The target is the DNA binding domain of 6-O-methylguanine DNA methyltransferase from Actinomycetes: MGDHRRVRDVAEDYVEAVLDLVAQIPPGRASTYGVIAEAARERTGRGSARTVGRVMALYGSDVPWWRVVTASGAAAERVAGRALEALRAEGVPLTAHDPPRVDLREAGWEPGEETEPAQM

The starting binder is a nanobody, numbered sequentially along its chain: QVQLQESGGGLVQAGGSLRLSCTTSGRTSSIYPVSWFRQAPGEEREFVGAIIWSSGSTYYADSVKGRFTISRDNAKNTFYLQMNSLKTEDTAVYYCAALPLEPIGHMFVPLVYWGQGTQVTVSS

A model of the two together, with the target as the first chain:
């Protein structure tokens, strides 16, 4: 079994994995940087919540970026107002924190789940 | 860019039914939910349910599951909220909202549009 690590820039494969995973998050649900990072690591052997955040900041304009929050349910500060407004309009429950946070018990989503919106 | 107008509100007795309409105007990018919310006096707006434009899939708040149904008529750019088995607790102003993804430069940005609301009053 070959043990050669590719020394080329694996960031491109990682970026594609992160963006593909984020694109799967259904309306009315949210996921976390950590959950996305773990799934990307399963595909690519690399990843952390911080690097997911960097991928989203640099390349995430074409995916439902507002559906990715921290483990505590917080939207990224830079875009929190737009993200929270969009999540609320999709029916994602928000907590009474200031600023509001996503209620991940109700709306949390992980790759590999059914991709159906929350119903019944 | 998108305008929404609710209609169909009114007075109905508990146990009755009512159908609300949300007519959209203006062009939007594809693939966005249209949502229904409601607001009783002195309370925050509460999510009721949504329909995904592209698939027709729906999802609902627990408080209305089994009683309310969302549907669409693409030919009329209209979305419907069918409310059955109404309770006095359903009394509220009902709003529709849309979340189109708009191309702004090289980005798709979620922009939220709200209607003006229609009053539903359920009497005991």
């Amino acid at each position: 079994m070959g043990d050669h690590r590719r020394v080329r820039d694996v960031a491109e494969d990682y970026v594609e994995a992160v963006l593909d995973l984020v694109a799967q998050i259904p309306p009315g649900r949210a996921s976390t940087y950590g959950v996305i990072a773990e799934a990307a690591r399963e595909r690519t052997g690399r990843g952390s919540a911080r690097t997911v955040g960097r991928v989203m900041a640099l390349y995430g304009s074409d995916v439902p970026w507002w559906r990715v929050v921290t483990a505590s349910g917080a939207a990224a500060e830079r875009v929190a107002g737009r993200a929270l407004e969009a999540l609320r309009a999709e029916g994602v429950p928000l907590t009474a924190h200031d600023p509001p946070r996503v209620d991940l018990r109700e709306a949390g989503w992980e790759p590999g789940e059914e991709t159906e919106p929350a119903q019944m | 860019q998108v305008q929404l107008q609710e209609s169909g509100g009114g007075l109905v007795q508990a146990g009755g039914s009512l159908r609300l309409s949300c007519t959209t105007s203006g062009r939007t990018s594809s693939i966005y939910p249209v949502s229904w919310f409601r607001q009783a006096p002195g309370e925050e707006r509460e999510f009721v349910g949504a329909i995904i434009w592209s698939s027709g899939s729906t999802y609902y708040a627990d408080s209305v599951k089994g009683r309310f149904t969302i549907s669409r008529d693409n030919a009329k750019n209209t979305f419907y909220l069918q409310m059955n088995s109404l309770k006095t607790e359903d009394t509220a102003v009902y709003y529709c909202a849309a979340l189109p993804l708009e191309p702004i430069g090289h980005m798709f940005v979620p922009l939220v549009y709200w209607g003006q609301g229609t009053q539903v009053t359920v009497s005991s």

Every structure here is computed, and every binding outcome is inferred from those models rather than measured.

The first variant, P33R/I52W, replaces the binder's Pro33 in CDR1, which rests against target Glu90, and Ile52 in CDR2, which touches target Pro27. The pair is predicted to be severely damaging, so the starting design remains the incumbent. No reliable binding mode emerges. Either larger side chain could crowd the interface, but their effects cannot be separated.

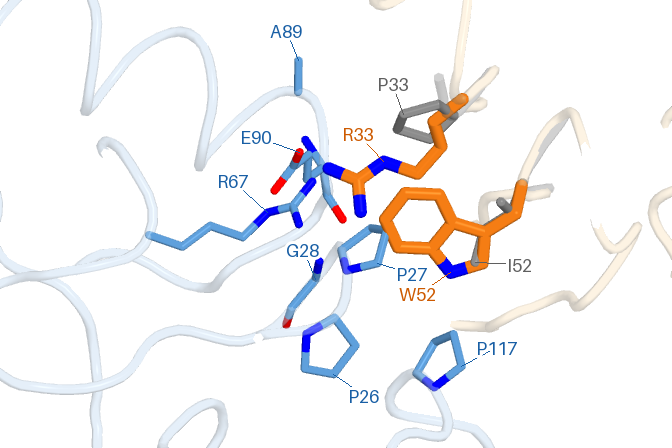
P33R/I52W is overlaid on the earlier pose near target Pro27 and Glu90, with old side chains gray, new ones orange and target residues blue. Here and below, any dashes link polar atoms that lie close in one sampled model; some don't hold up in repeat predictions, and the text doesn't count them.

P110M changes a CDR3 proline nestled against the target's helical residues Trp65, Trp66 and Ala86. Predicted affinity decreases sharply, and the complex can no longer be modelled with confidence. A flexible methionine probably reproduces neither the compact ring's fit against the tryptophans nor its restraint on the loop.

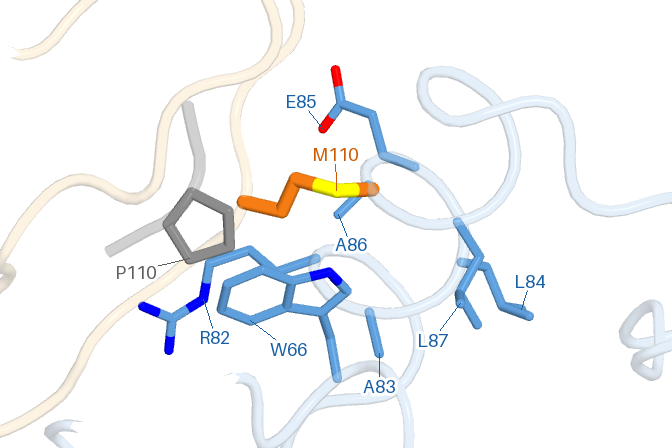
P110M is overlaid on the earlier pose beside target Trp66 and Ala86.

Further along CDR3, V112F replaces a valine that lies against target Glu85 and Ala89. The mutation is computed to be strongly unfavorable. The binder's placement becomes uncertain, perhaps because this helix face leaves too little room for an aromatic ring.

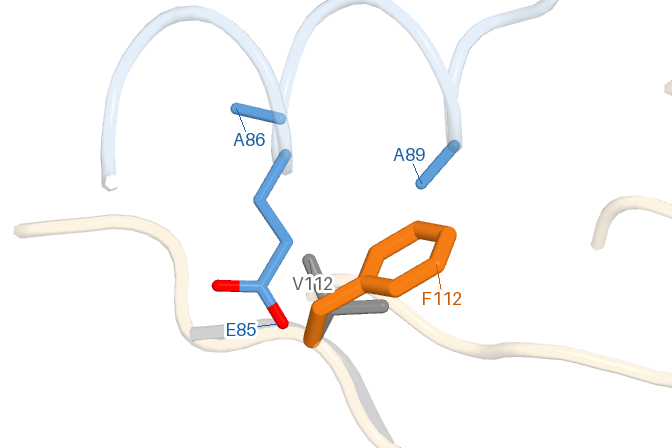
V112F is placed on the earlier pose with target Glu85, Ala86 and Ala89.

M107K puts lysine in place of a CDR3 methionine that touches target Ser61. The predicted effect is neutral, and the incumbent stays. Lysine keeps that contact, while binder Phe47 gains one with target Met120. Its long stem may stand in for methionine, although its charge lies near the likewise positive target Arg78.

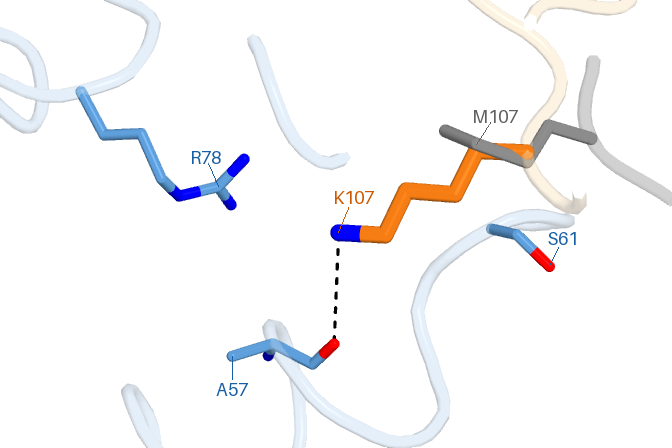
M107K is shown with target Ala57, Ser61 and Arg78.

T58A trims a CDR2 threonine that has no consistent contact with the target. It is expected to enhance affinity, and this variant becomes the incumbent. Alanine makes no lasting contact either, but binder Phe47, Leu99 and Met107 now reach target Glu90, Ala89 and Trp65, respectively. The benefit seems indirect, possibly through a small change in how the binder sits.

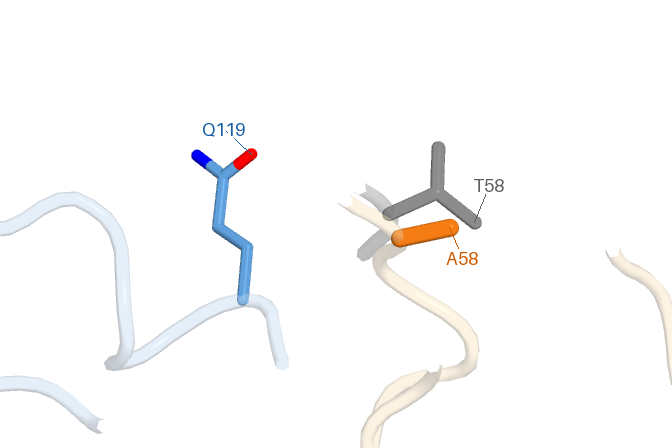
T58A is shown with target Gln119.

S35I replaces a CDR1 serine that hydrogen bonds to the backbone of target Ala89. The predicted effect is strongly negative, and no dependable complex results. Isoleucine has no hydroxyl, so it probably forfeits the bond while forcing bulk against the target's main chain.

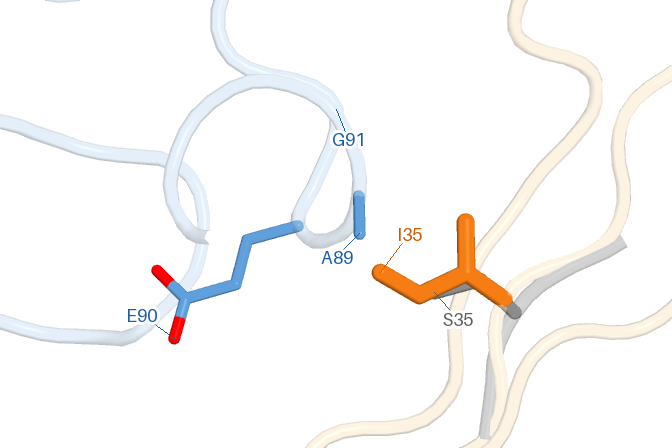
S35I is overlaid on the earlier pose near target Ala89, Glu90 and Gly91.

L99W/P110I alters two CDR3 residues: Leu99, which touches target Ala86 and Ala89, and Pro110, which meets target Trp65, Trp66 and Ala86. The combination is expected to reduce affinity greatly. Its contacts cannot be assigned reliably. Given P110M, losing the proline may be explanation enough, which leaves the new tryptophan's effect unknown.

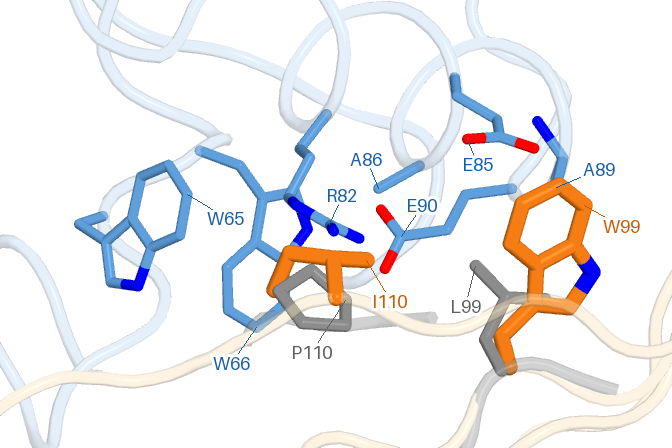
L99W/P110I is placed on the earlier pose among target Trp65, Trp66, Ala86 and Ala89.

W53R/F108L changes Trp53 in CDR2, which has no stable target partner, and Phe108 in CDR3, which forms a backbone hydrogen bond to target Trp65. Predicted affinity increases, and both mutations join T58A in the incumbent. Arg53 likewise finds no steady partner. Leu108 keeps the bond and adds one between its backbone and that of target Ser61, while binder Pro33 gains contact with target Pro27. Leucine may let the loop settle closer, but neither mutation can be credited alone.

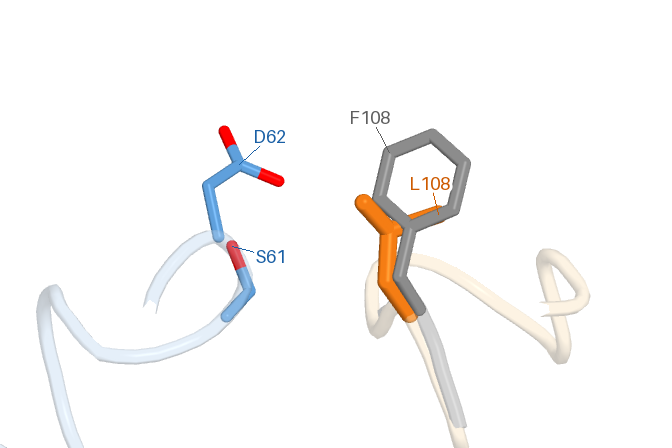
F108L is shown with target Ser61 and Asp62.

Y59F/L108Y removes the hydroxyl from CDR2 Tyr59 and enlarges Leu108, whose backbone bonds to target Ser61 and Trp65. Tyr59 lies against target Pro27, Gly28, Glu90 and Gln119, and hydrogen bonds to the backbones of Gly28 and Glu90. The variant is computed to be highly unfavorable and has no well-defined binding mode. Loss of the hydroxyl's bonds is a plausible cause, though the new Tyr108 could contribute.

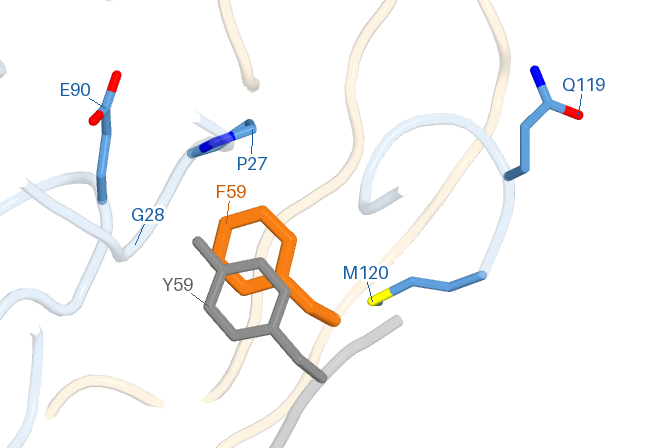
Y59F is shown with target Pro27, Gly28, Glu90 and Gln119.

Y59F/L108I alters the same two hydrogen-bonding residues, this time placing isoleucine at 108. Predicted affinity decreases steeply, and the binding geometry is again unresolved. The shared mutation points to the Tyr59 hydroxyl as important. Y59F is never tested alone, however, and isoleucine's branch beside the backbone could itself disturb CDR3.

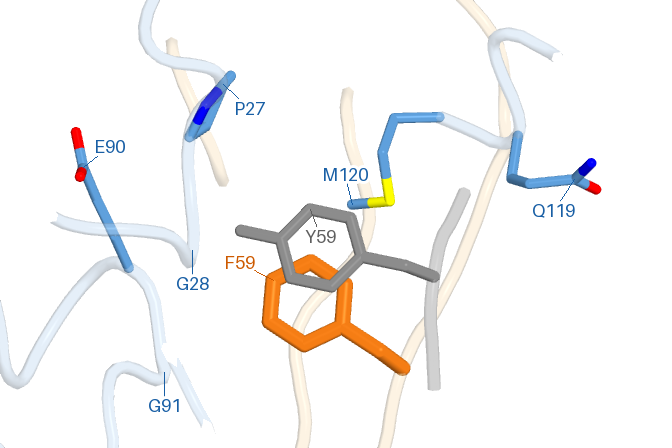
Y59F appears among target Gly28, Glu90, Gly91 and Met120.

P110W puts tryptophan where the binder's proline fits against target Trp65, Trp66 and Ala86. It is predicted to be very damaging, with no trustworthy model of the complex. Together with the methionine result, this suggests that hydrophobic bulk cannot replace proline's shape and rigidity.

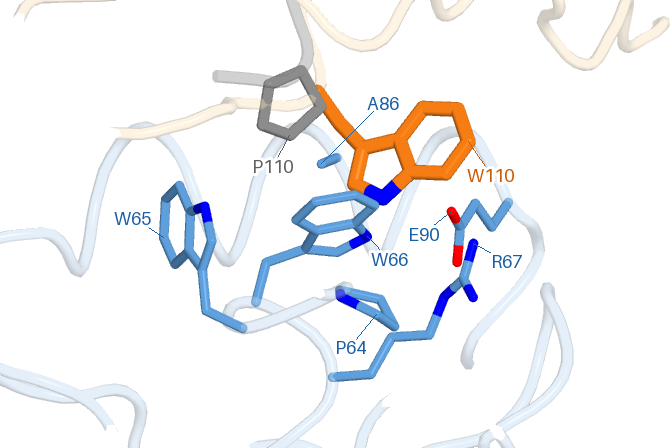
P110W is overlaid on the earlier pose beside target Trp65, Trp66 and Ala86.

P33L replaces the CDR1 proline that now touches target Pro27 and Glu90. The mutation is predicted to be highly advantageous and enters the incumbent. Leucine keeps both contacts, and neighboring binder Tyr32 gains a hydrogen bond to target Glu90 and packing against target Met120, although binder Leu99 loses touch with Glu90. Releasing proline's backbone constraint may let CDR1 bring Tyr32 into play. Arginine would also release it, so the earlier P33R/I52W result may reflect arginine's charge and length or the accompanying tryptophan.

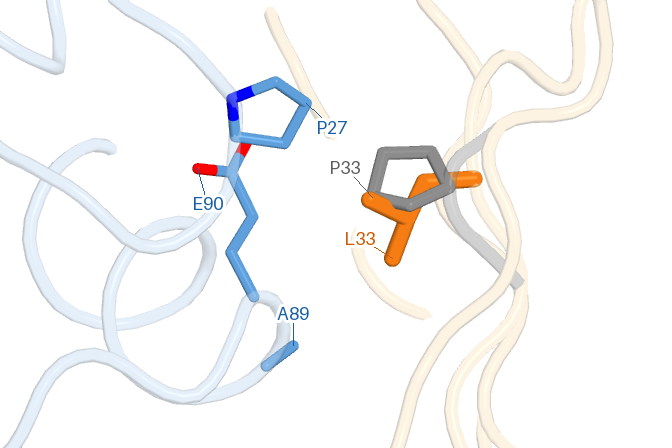
P33L is shown with target Pro27, Ala89 and Glu90.

S55A/S57F changes two CDR2 serines that only graze the target, at Gln119 and Glu116 respectively. The pair is predicted to be tolerated without clear gain and is not carried forward. Ala55 has no persistent contact, while Phe57 leans on target Pro117. This looped edge of the site apparently offers little reward for added packing.

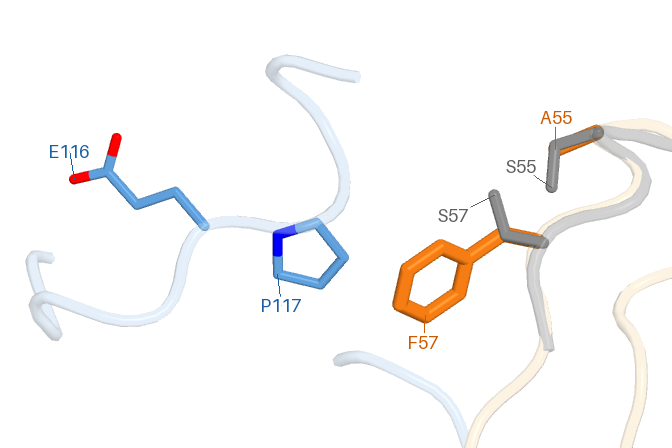
S55A/S57F is shown with target Glu116 and Pro117.

M107F replaces the CDR3 methionine, which by now touches target Ser61 and Trp65. Predicted affinity is essentially unchanged, so the incumbent keeps methionine. The ring retains both partners and adds target Ala57 and Gly60, and binder Ser57 gains a hydrogen bond to target Glu116. These extra contacts do not explain the flat result, but lysine's similar outcome suggests a permissive position.

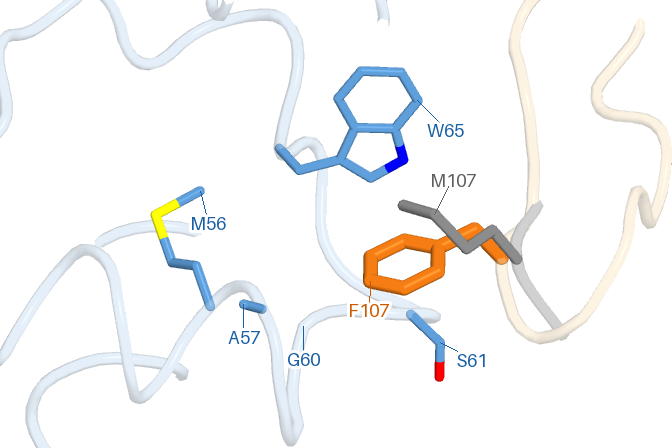
M107F is shown with target Ala57, Gly60, Ser61 and Trp65.

S57D/V112W replaces the serine that brushes target Glu116 and the valine that rests on target Glu85 and Ala89. The predicted effect is large and negative, and the incumbent stands. Asp57 makes no regular contact, and Trp112 lies against target Arg88 and Ala89. Binder Tyr32 gains a hydrogen bond to target Arg67 but loses target Trp66 and Met120, while binder Leu33 loses target Glu90. Bulk at 112 may displace the binder, consistent with V112F, though repulsion between Asp57 and target Glu116 could also matter.

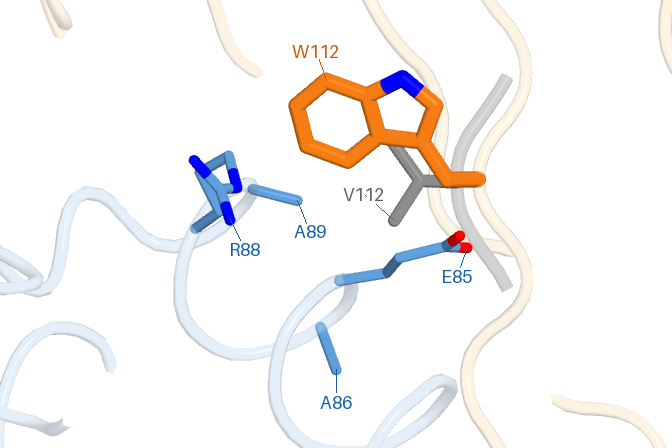
V112W is shown with target Glu85, Arg88 and Ala89.

The best design of the series carries P33L/W53R/T58A/F108L. Its interface is modelled with confidence, and its predicted affinity is far above that of the start. Its sequence is: QVQLQESGGGLVQAGGSLRLSCTTSGRTSSIYLVSWFRQAPGEEREFVGAIIRSSGSAYYADSVKGRFTISRDNAKNTFYLQMNSLKTEDTAVYYCAALPLEPIGHMLVPLVYWGQGTQVTVSS

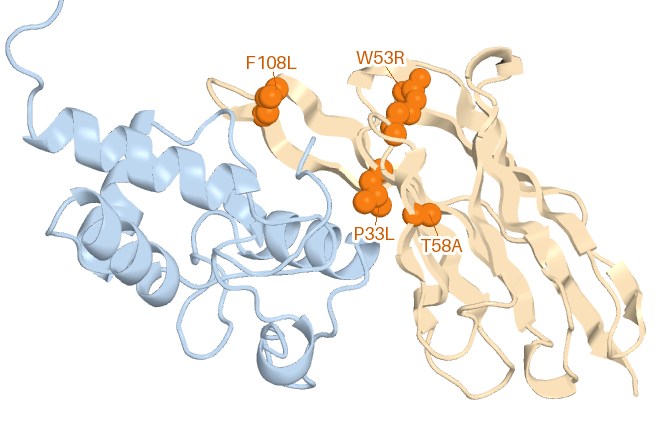
The whole final complex is shown with the target pale blue, the binder pale orange and the side chains that differ from the start as orange spheres.

Against this target, the predictions favor a binder that combines hydrogen bonds to the target's backbone with compact nonpolar packing. Binder Ser35 offers a small hydroxyl to target Ala89, and Tyr59 a hydroxyl-bearing ring to target Gly28 and Glu90. The backbone of binder Leu108 bonds to target Ser61 and Trp65. On the target's helices, proline at binder position 110 suits the two tryptophans, and valine at 112 suits Glu85 and Ala89. Leucine is favored over proline at binder position 33, beside a Tyr32 that engages target Glu90, and alanine over threonine at 58.

Binder position 107 accepts varied side chains without predicted gain, and S55A/S57F is similarly neutral. The predictions argue against replacing Pro110, placing an aromatic ring at 112 or putting a bulky nonpolar residue at 35. Less certainly, because the evidence comes from paired mutations, they also disfavor removing the Tyr59 hydroxyl.